Substitutions in an antibody Fv against a Nocardioides DUF2958 protein

The target was a DUF2958 domain-containing protein from an unclassified Nocardioides, possibly one domain of it: MNADDLRGHDFYPSEDVLDTIPRLYATEDTSLWEKTVHLHYFVGACDWYIAELGEDRRIAFGYVNMGDPQNAEWGYIDLVELRQIVVDTRHGFSVVVERDLHWTPTVFGDVNDRRVR

The starting Fv, with heavy (H:) and light (L:) chains numbered sequentially and target residues left unprefixed, was: VH: EVQLQESGPSLVKPSQTLSLTCSVTGDKIYLNEWSWIRKFPGNKLEYMGYINMAGNTFYHPSLKSRISITRDTSKNQHYLQLSSVTTEDTATYYCANLFKFYWGEGTLVTVSA VL: DIVLTQSPATLSVTPGDSVSLSCRASQSISRELHWYQQKSHESPRLLIKYATILKSGIPSRFSGSGSGTDFTLSINSVETEDFGMYFCQQPYSRPYTFGGGTKLEIK

The predicted pose of the binder on its target:
Amino acid sequence: MNADDLRGHDFYPSEDVLDTIPRLYATEDTSLWEKTVHLHYFVGACDWYIAELGEDRRIAFGYVNMGDPQNAEWGYIDLVELRQIVVDTRHGFSVVVERDLHWTPTVFGDVNDRRVR
Amino acid sequence: EVQLQESGPSLVKPSQTLSLTCSVTGDKIYLNEWSWIRKFPGNKLEYMGYINMAGNTFYHPSLKSRISITRDTSKNQHYLQLSSVTTEDTATYYCANLFKFYWGEGTLVTVSA
Amino acid sequence: DIVLTQSPATLSVTPGDSVSLSCRASQSISRELHWYQQKSHESPRLLIKYATILKSGIPSRFSGSGSGTDFTLSINSVETEDFGMYFCQQPYSRPYTFGGGTKLEIK
Repeated sequence: MNADDLRGHDFYPSEDVLDTIPRLYATEDTSLWEKTVHLHYFVGACDWYIAELGEDRRIAFGYVNMGDPQNAEWGYIDLVELRQIVVDTRHGFSVVVERDLHWTPTVFGDVNDRRVR
Repeated sequence: EVQLQESGPSLVKPSQTLSLTCSVTGDKIYLNEWSWIRKFPGNKLEYMGYINMAGNTFYHPSLKSRISITRDTSKNQHYLQLSSVTTEDTATYYCANLFKFYWGEGTLVTVSA
Repeated sequence: DIVLTQSPATLSVTPGDSVSLSCRASQSISRELHWYQQKSHESPRLLIKYATILKSGIPSRFSGSGSGTDFTLSINSVETEDFGMYFCQQPYSRPYTFGGGTKLEIK
């Protein structure tokens, strides 16, 4: 059973939404805290906030928090790899990276303080 | 685990081209942005420019006529060239990733007749 | 270019003193300011990112505050290992710039 079978929703949003996301480097003149976050992915305490997306829909630029705000960073994210992550919990079930289905475009500096936890 | 190491000549004559190499281990150079920074005598730091994941560059406007930053992804290296140097280009040169806060050890380059 | 003005240029203290270092930006840079320490013959070491976030592994006696144009690095009870240069750096707008530095030295 792969991650898509477990997820129960599409990992990528519709093409209409994808087409609204700036291409890689398109926001180079916008400071990091002023960039708009178009997608939010999460699993457990981990968060991926996506600000730019490559034409191939594979490489994104965004903010990554792997459960420790002191080590959270802006950087490049391989969404194809993210899509395939399956985490087996100690309770005998598996979790996958989920797309935040209620996310609306939000300036990074306005994202709830969870982004730095 | 990520390490950056600068290499190149420590002495360059005026009017020549300063050429430095940054070797990166523990990370993929083509998935990141890599910068050059220099520190002058007197502890002034100057951002020189970067090369990004697509191979596009940004150069500090004061250096734009003299600077070139390039890369070789197969060797996991990026390069600085600064042409027409003068004694005022004497500095310690660092390669760095300013988003992930990695810095090389730095290399002193002296420009002297 | 965004100018970062650090003050004082030199700060002479005795170990155990608490100190504050100032960095002022020529325009608002939001929270986008980093603090580095650099000791003689070493590469810059990140202390604080984005004005207030302590880098993992940095002692808790270091803290940062401020936003907009006025930023402060605080060291509670300076230790002998803390002497050296301190630089602020902005990643807000290209070209990225550094402050002129504050030298923290033993009195």

All structures were models, and every effect on binding was predicted by scoring them rather than measured.

1. L:Y92Q, in CDR-L3, gave a far poorer predicted binder than its parent, the starting design. The tyrosine had rested against S31 and hydrogen-bonded to E34, whereas the variant could not be placed reliably. Glutamine can also hydrogen-bond, but may have lacked the size to replace those contacts.

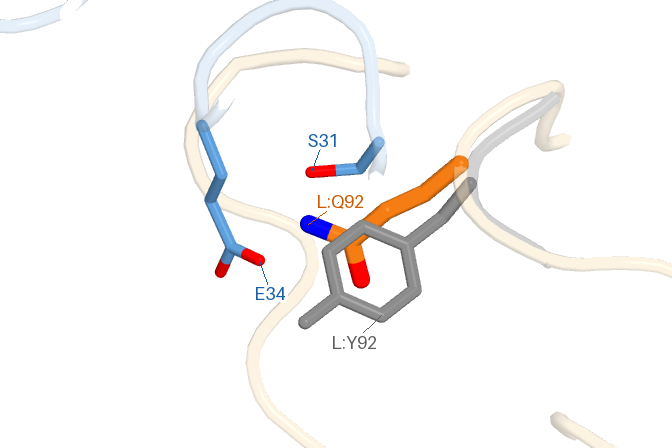
L:Y92Q near S31 and E34, with the old side chain in gray, the new one in orange and target residues in blue. Here and below, any dashes link polar atoms that lie close in one sampled model; the text goes by what most predictions agree on, which may be fewer bonds.

2. H:M53V and H:A54Y in CDR-H2, together with L:Y92R, were predicted to bind better and defined the new parent. H:V53 stayed against Y76, left I59 and gained a backbone hydrogen bond to Y25. H:Y54 lost alanine's backbone bond but covered L24 as well as Y25. L:R92 exchanged E34 for hydrogen bonds to the backbone of E28 and D29, an acidic loop that plausibly suited a cation. The Fv also settled differently, bringing H:K28 to E81 and H:Y30 to I59 and D78, so no single substitution could take the credit.

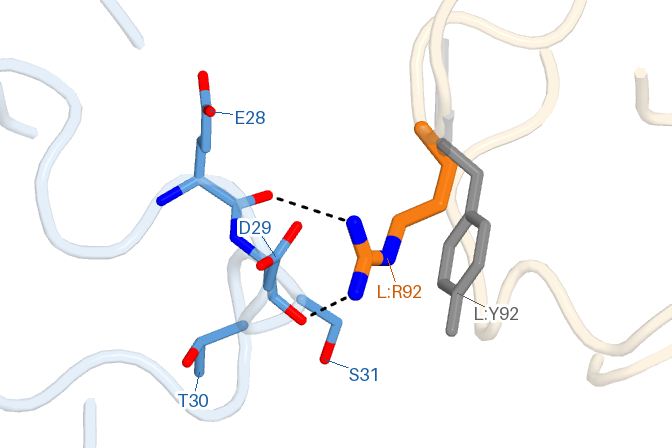
L:Y92R beside E28, D29, T30 and S31, with the old binder laid onto the new pose.

3. With H:K100W in CDR-H3, the modelled interaction got weaker, and the parent was kept. Lysine had only grazed E73, while tryptophan lay against V64, E73 and G75. However, the H:K28 salt bridge and the H:Y30 contacts disappeared, suggesting that the bulky ring was accommodated at the expense of CDR-H1.

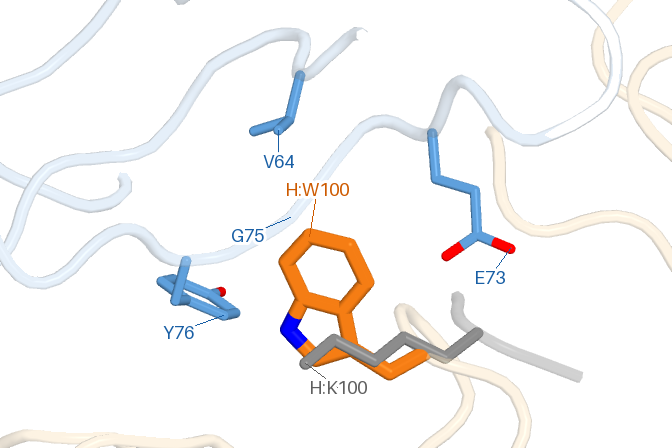
H:K100W with V64, E73, G75 and Y76.

4. The combination of H:N52D, H:Y54F and L:Y50H was inferior by the score and was dropped. H:D52 added a hydrogen bond to Y25, but H:F54 lost that ring and touched only L24. In CDR-L2, L:H50 gave up L32 while hydrogen-bonding to E73, and two CDR-H1 contacts with I59 vanished. The new polar bonds apparently did not repay the lost nonpolar contact.

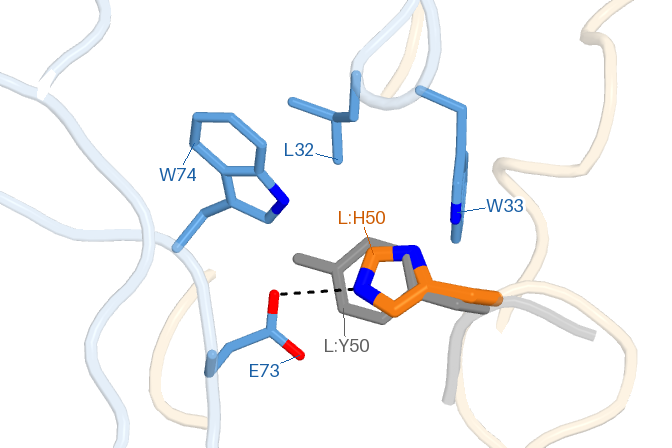
L:Y50H with L32, W33, E73 and W74.

5. H:L31V in CDR-H1 and L:Y96W in CDR-L3 produced a better predicted binder, which became the parent. Valine retained I59, Y76 and D78 and released only I77. Neither residue at L:96 touched the target consistently. Elsewhere H:Y30 bonded to R58, H:V53 reached L24 and H:F99 met Y76, so the benefit may have come indirectly, through the seating of neighbouring loops.

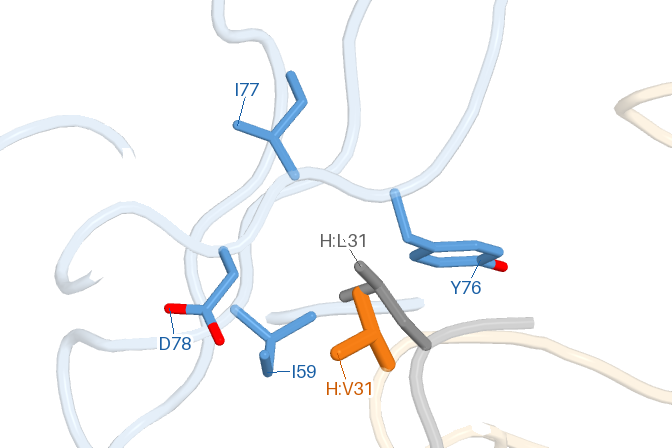
H:L31V with I59, Y76, I77 and D78.

6. A variant carrying H:N52D and L:Y50V was predicted to bind far more weakly and was discarded. No dependable complex emerged. In the parent, H:N52 lay against Y25, while L:Y50 contacted L32, W33 and W74 and hydrogen-bonded to the W74 backbone. Valine has neither that reach nor a hydroxyl, but aspartate on an acidic target could also have been responsible.

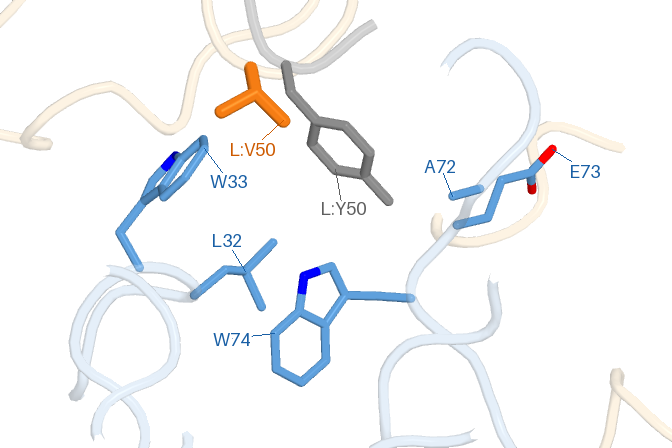
L:Y50V with L32, W33, A72, E73 and W74.

7. L:R92K left predicted binding essentially unchanged, and arginine was retained. Lysine kept the S31 contact and the hydrogen bond to the D29 backbone, but lost the bond to E28. Either long, positive side chain seemed adequate beside this loop.

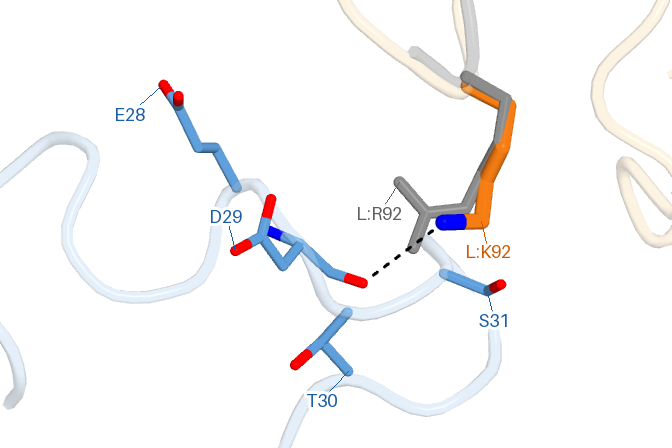
L:R92K with E28, D29, T30 and S31.

8. H:Y54L was predicted to bind worse, so tyrosine stayed. It had spanned L24 and Y25, whereas leucine reached only Y25. Hydrophobicity alone seemed insufficient, and the broad ring probably mattered for covering both residues.

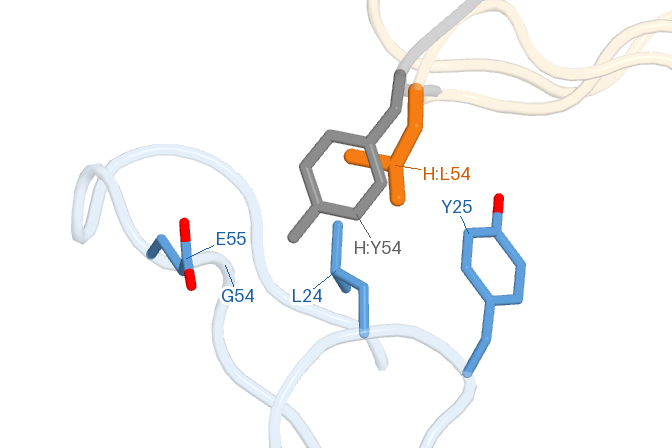
H:Y54L with L24, Y25, G54 and E55.

9. Pairing H:Y30E with H:Y54L made the modelled interaction much weaker, and the parent stood. H:L54 again missed L24. Glutamate lost tyrosine's hydrogen bonds to R58 and D78 and its contact with I59, while H:V31 left Y76 and D78. The drop exceeded that for H:Y54L alone, suggesting an added cost of glutamate in this background.

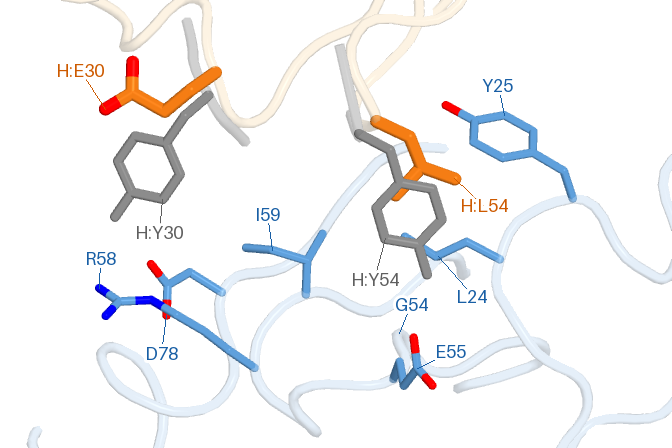
H:Y54L and H:Y30E with L24, Y25, R58, I59 and D78.

10. H:F99W, in CDR-H3, was predicted to bind more tightly and was carried forward as the parent. Phenylalanine had touched F61 and Y76. Tryptophan kept both and added L32 and W74, and L:K55 formed a salt bridge with E73. The larger ring probably filled this mostly aromatic patch more completely.

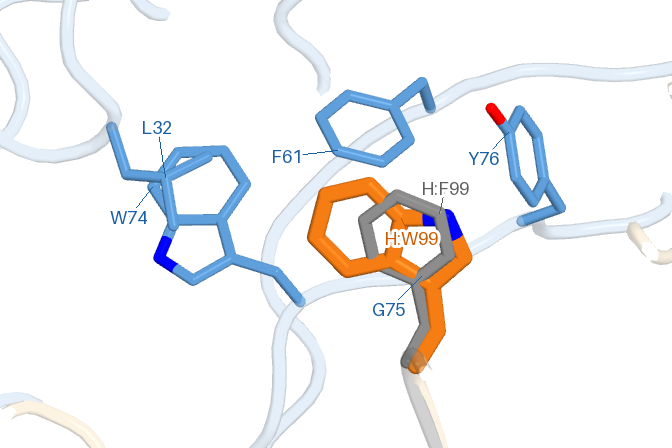
H:F99W with L32, F61, W74, G75 and Y76.

11. H:Y54M with the CDR-L1 substitution L:R31I was far inferior by the score and was set aside. Methionine, like leucine before it, held Y25 but lost L24. Isoleucine still touched W33, although without the charge that lets arginine interact favorably with aromatic rings. The small change in contacts did not explain so large a drop.

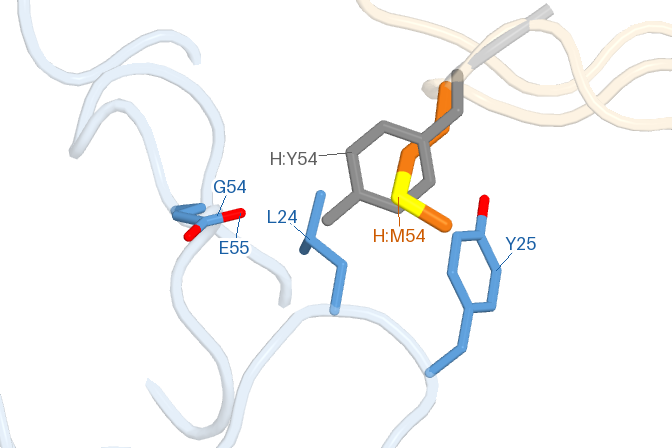
H:Y54M with L24, Y25, G54 and E55.

12. Together, H:E33Y, H:K100D and L:R92S gave a much poorer predicted binder, which was not kept. Its placement on the target was uncertain. In the parent, H:E33 of CDR-H1 hydrogen-bonded to both Y25 and Y76, H:K100 lay at the edge of E73, and L:R92 bonded to the E28–D29 backbone. Crowding between the target tyrosines, repulsion from E73 and the short reach of serine were all possible causes.

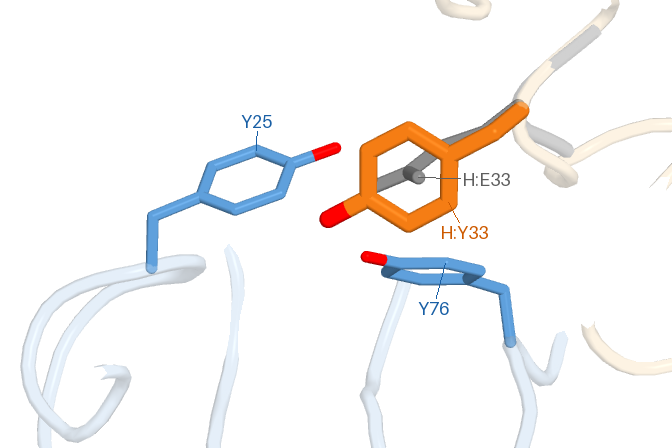
H:E33Y with Y25 and Y76, the variant laid onto the parent's pose.

13. With L:E32K in CDR-L1 and L:K55S in CDR-L2, the Fv was predicted to bind far worse, and the parent remained. The model found no convincing arrangement. L:E32 had accepted a hydrogen bond from the L32 backbone at the start of a helix, a site that generally favors negative charge and that lysine would be expected to suit poorly. Serine also could not preserve the salt bridge from L:K55 to E73.

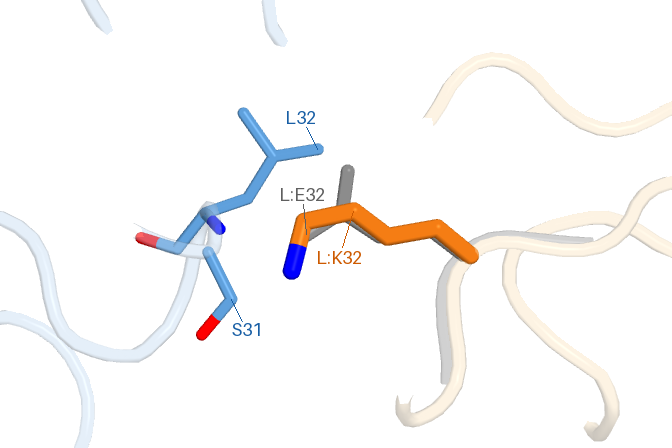
L:E32K with S31 and L32, the variant laid onto the parent's pose.

14. L:E32D, L:I53T and L:K55H were together about equal to the parent by the score and were not adopted. Aspartate lost S31 but kept the bond to the L32 backbone, and threonine made no lasting contact. Histidine gave up the E73 salt bridge, while L:S56 gained a backbone hydrogen bond to Q70. That bridge was thus dispensable here, hinting that charge reversal at L:32 had been the larger problem in trial 13.

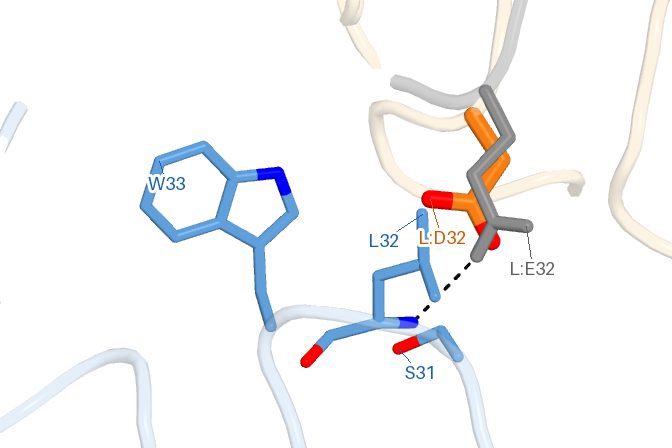
L:E32D with S31, L32 and W33.

15. L:I53T alone, in CDR-L2, made no appreciable difference to predicted binding, and isoleucine stayed. It had only brushed Q70, and threonine brushed P69 and Q70. This peripheral position seemed indifferent to the change in polarity.

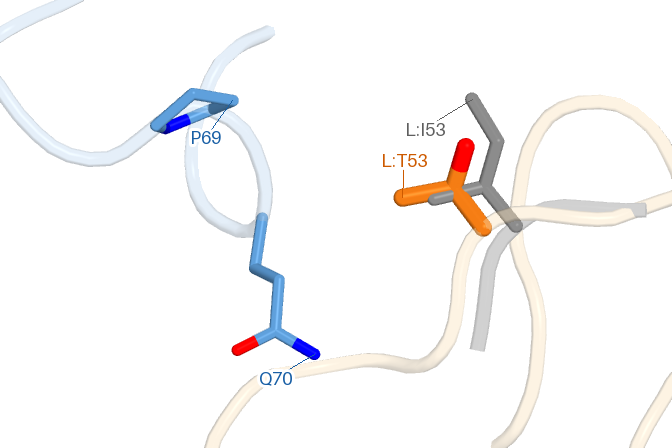
L:I53T with P69 and Q70.

16. H:Y30E alone was predicted to bind about as well as the parent, which was kept. The hydrogen bonds to R58 and D78 were lost, leaving only a faint touch on I59. Those bonds evidently counted for little here. The contrast with trial 9 suggested a dependence on background, since this variant had both H:Y54 and H:W99.

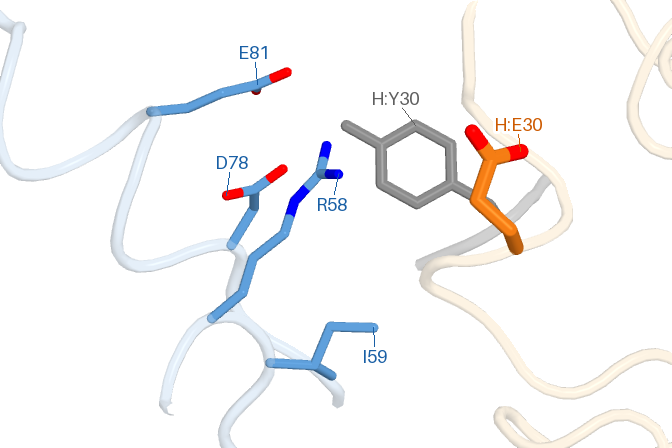
H:Y30E with R58, I59, D78 and E81.

17. The modelled interaction got much weaker with L:R31Y, L:E32F and L:R92H, and none was retained. L:Y31 lost W33, L:F32 touched L32 without bonding to its backbone, and L:H92 came away from the E28–D29 loop. The Fv moved and shed heavy-chain contacts too. Rings seemed poor replacements for this group of charged residues, although their individual effects were not separated.

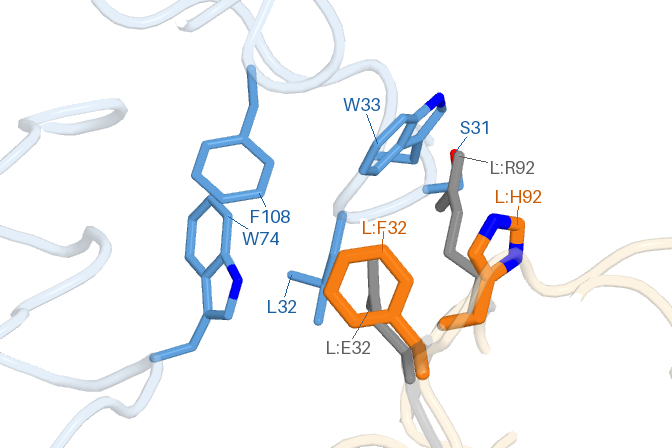
L:E32F and L:R92H with S31, L32, W33, W74 and F108, the old binder laid onto the new pose.

18. H:N32L, in CDR-H1, was a poorer predicted binder and was not carried forward. Asparagine had only skimmed Y76, whereas leucine pressed against I59 and Y76. However, H:V31 lost I59, and H:Y30 lost both hydrogen bonds. Since those bonds had appeared expendable in trial 16, a wider disturbance of the loop was the likelier explanation.

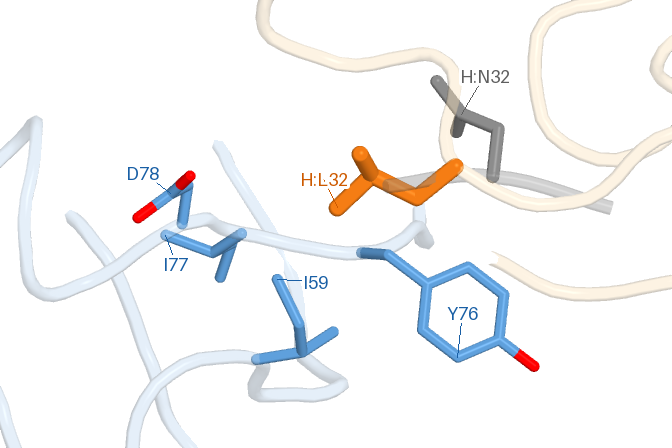
H:N32L with I59, Y76, I77 and D78.

The best design was the parent established in trial 10. It carried H:L31V, H:M53V, H:A54Y, H:F99W, L:Y92R and L:Y96W, had a confidently modelled interface, and was predicted to bind far better than the starting Fv: VH: EVQLQESGPSLVKPSQTLSLTCSVTGDKIYVNEWSWIRKFPGNKLEYMGYINVYGNTFYHPSLKSRISITRDTSKNQHYLQLSSVTTEDTATYYCANLWKFYWGEGTLVTVSA VL: DIVLTQSPATLSVTPGDSVSLSCRASQSISRELHWYQQKSHESPRLLIKYATILKSGIPSRFSGSGSGTDFTLSINSVETEDFGMYFCQQPRSRPWTFGGGTKLEIK

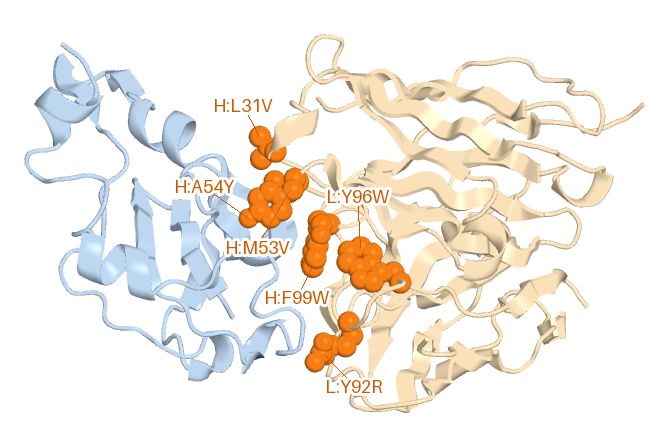
The final complex, with the target in pale blue, the binder in pale orange and side chains that differ from the start as orange spheres.

Overall, the predictions favored broad aromatic side chains at two sites: tryptophan at H:99 against L32, F61, W74 and Y76, and tyrosine at H:54 across L24 and Y25. Less directly, they supported tyrosine at L:50 against L32, W33 and W74, and compact valines at H:31 and H:53 near I59 and Y76. The favored polar residues were arginine or lysine at L:92 beside the E28–D29 loop, an acid at L:32 facing the L32 backbone, and probably glutamate at H:33 between Y25 and Y76. H:30, L:53 and L:55 were more tolerant, at least in some backgrounds.

The predictions argued against leucine at H:54, tryptophan at H:100, leucine at H:32 and glutamine at L:92. From combined substitutions only, they also discouraged methionine at H:54, aspartate at H:52 and loss of the acid at L:32. Extra bulk was favored where it extended an existing contact patch, but not where it came at the cost of contacts elsewhere.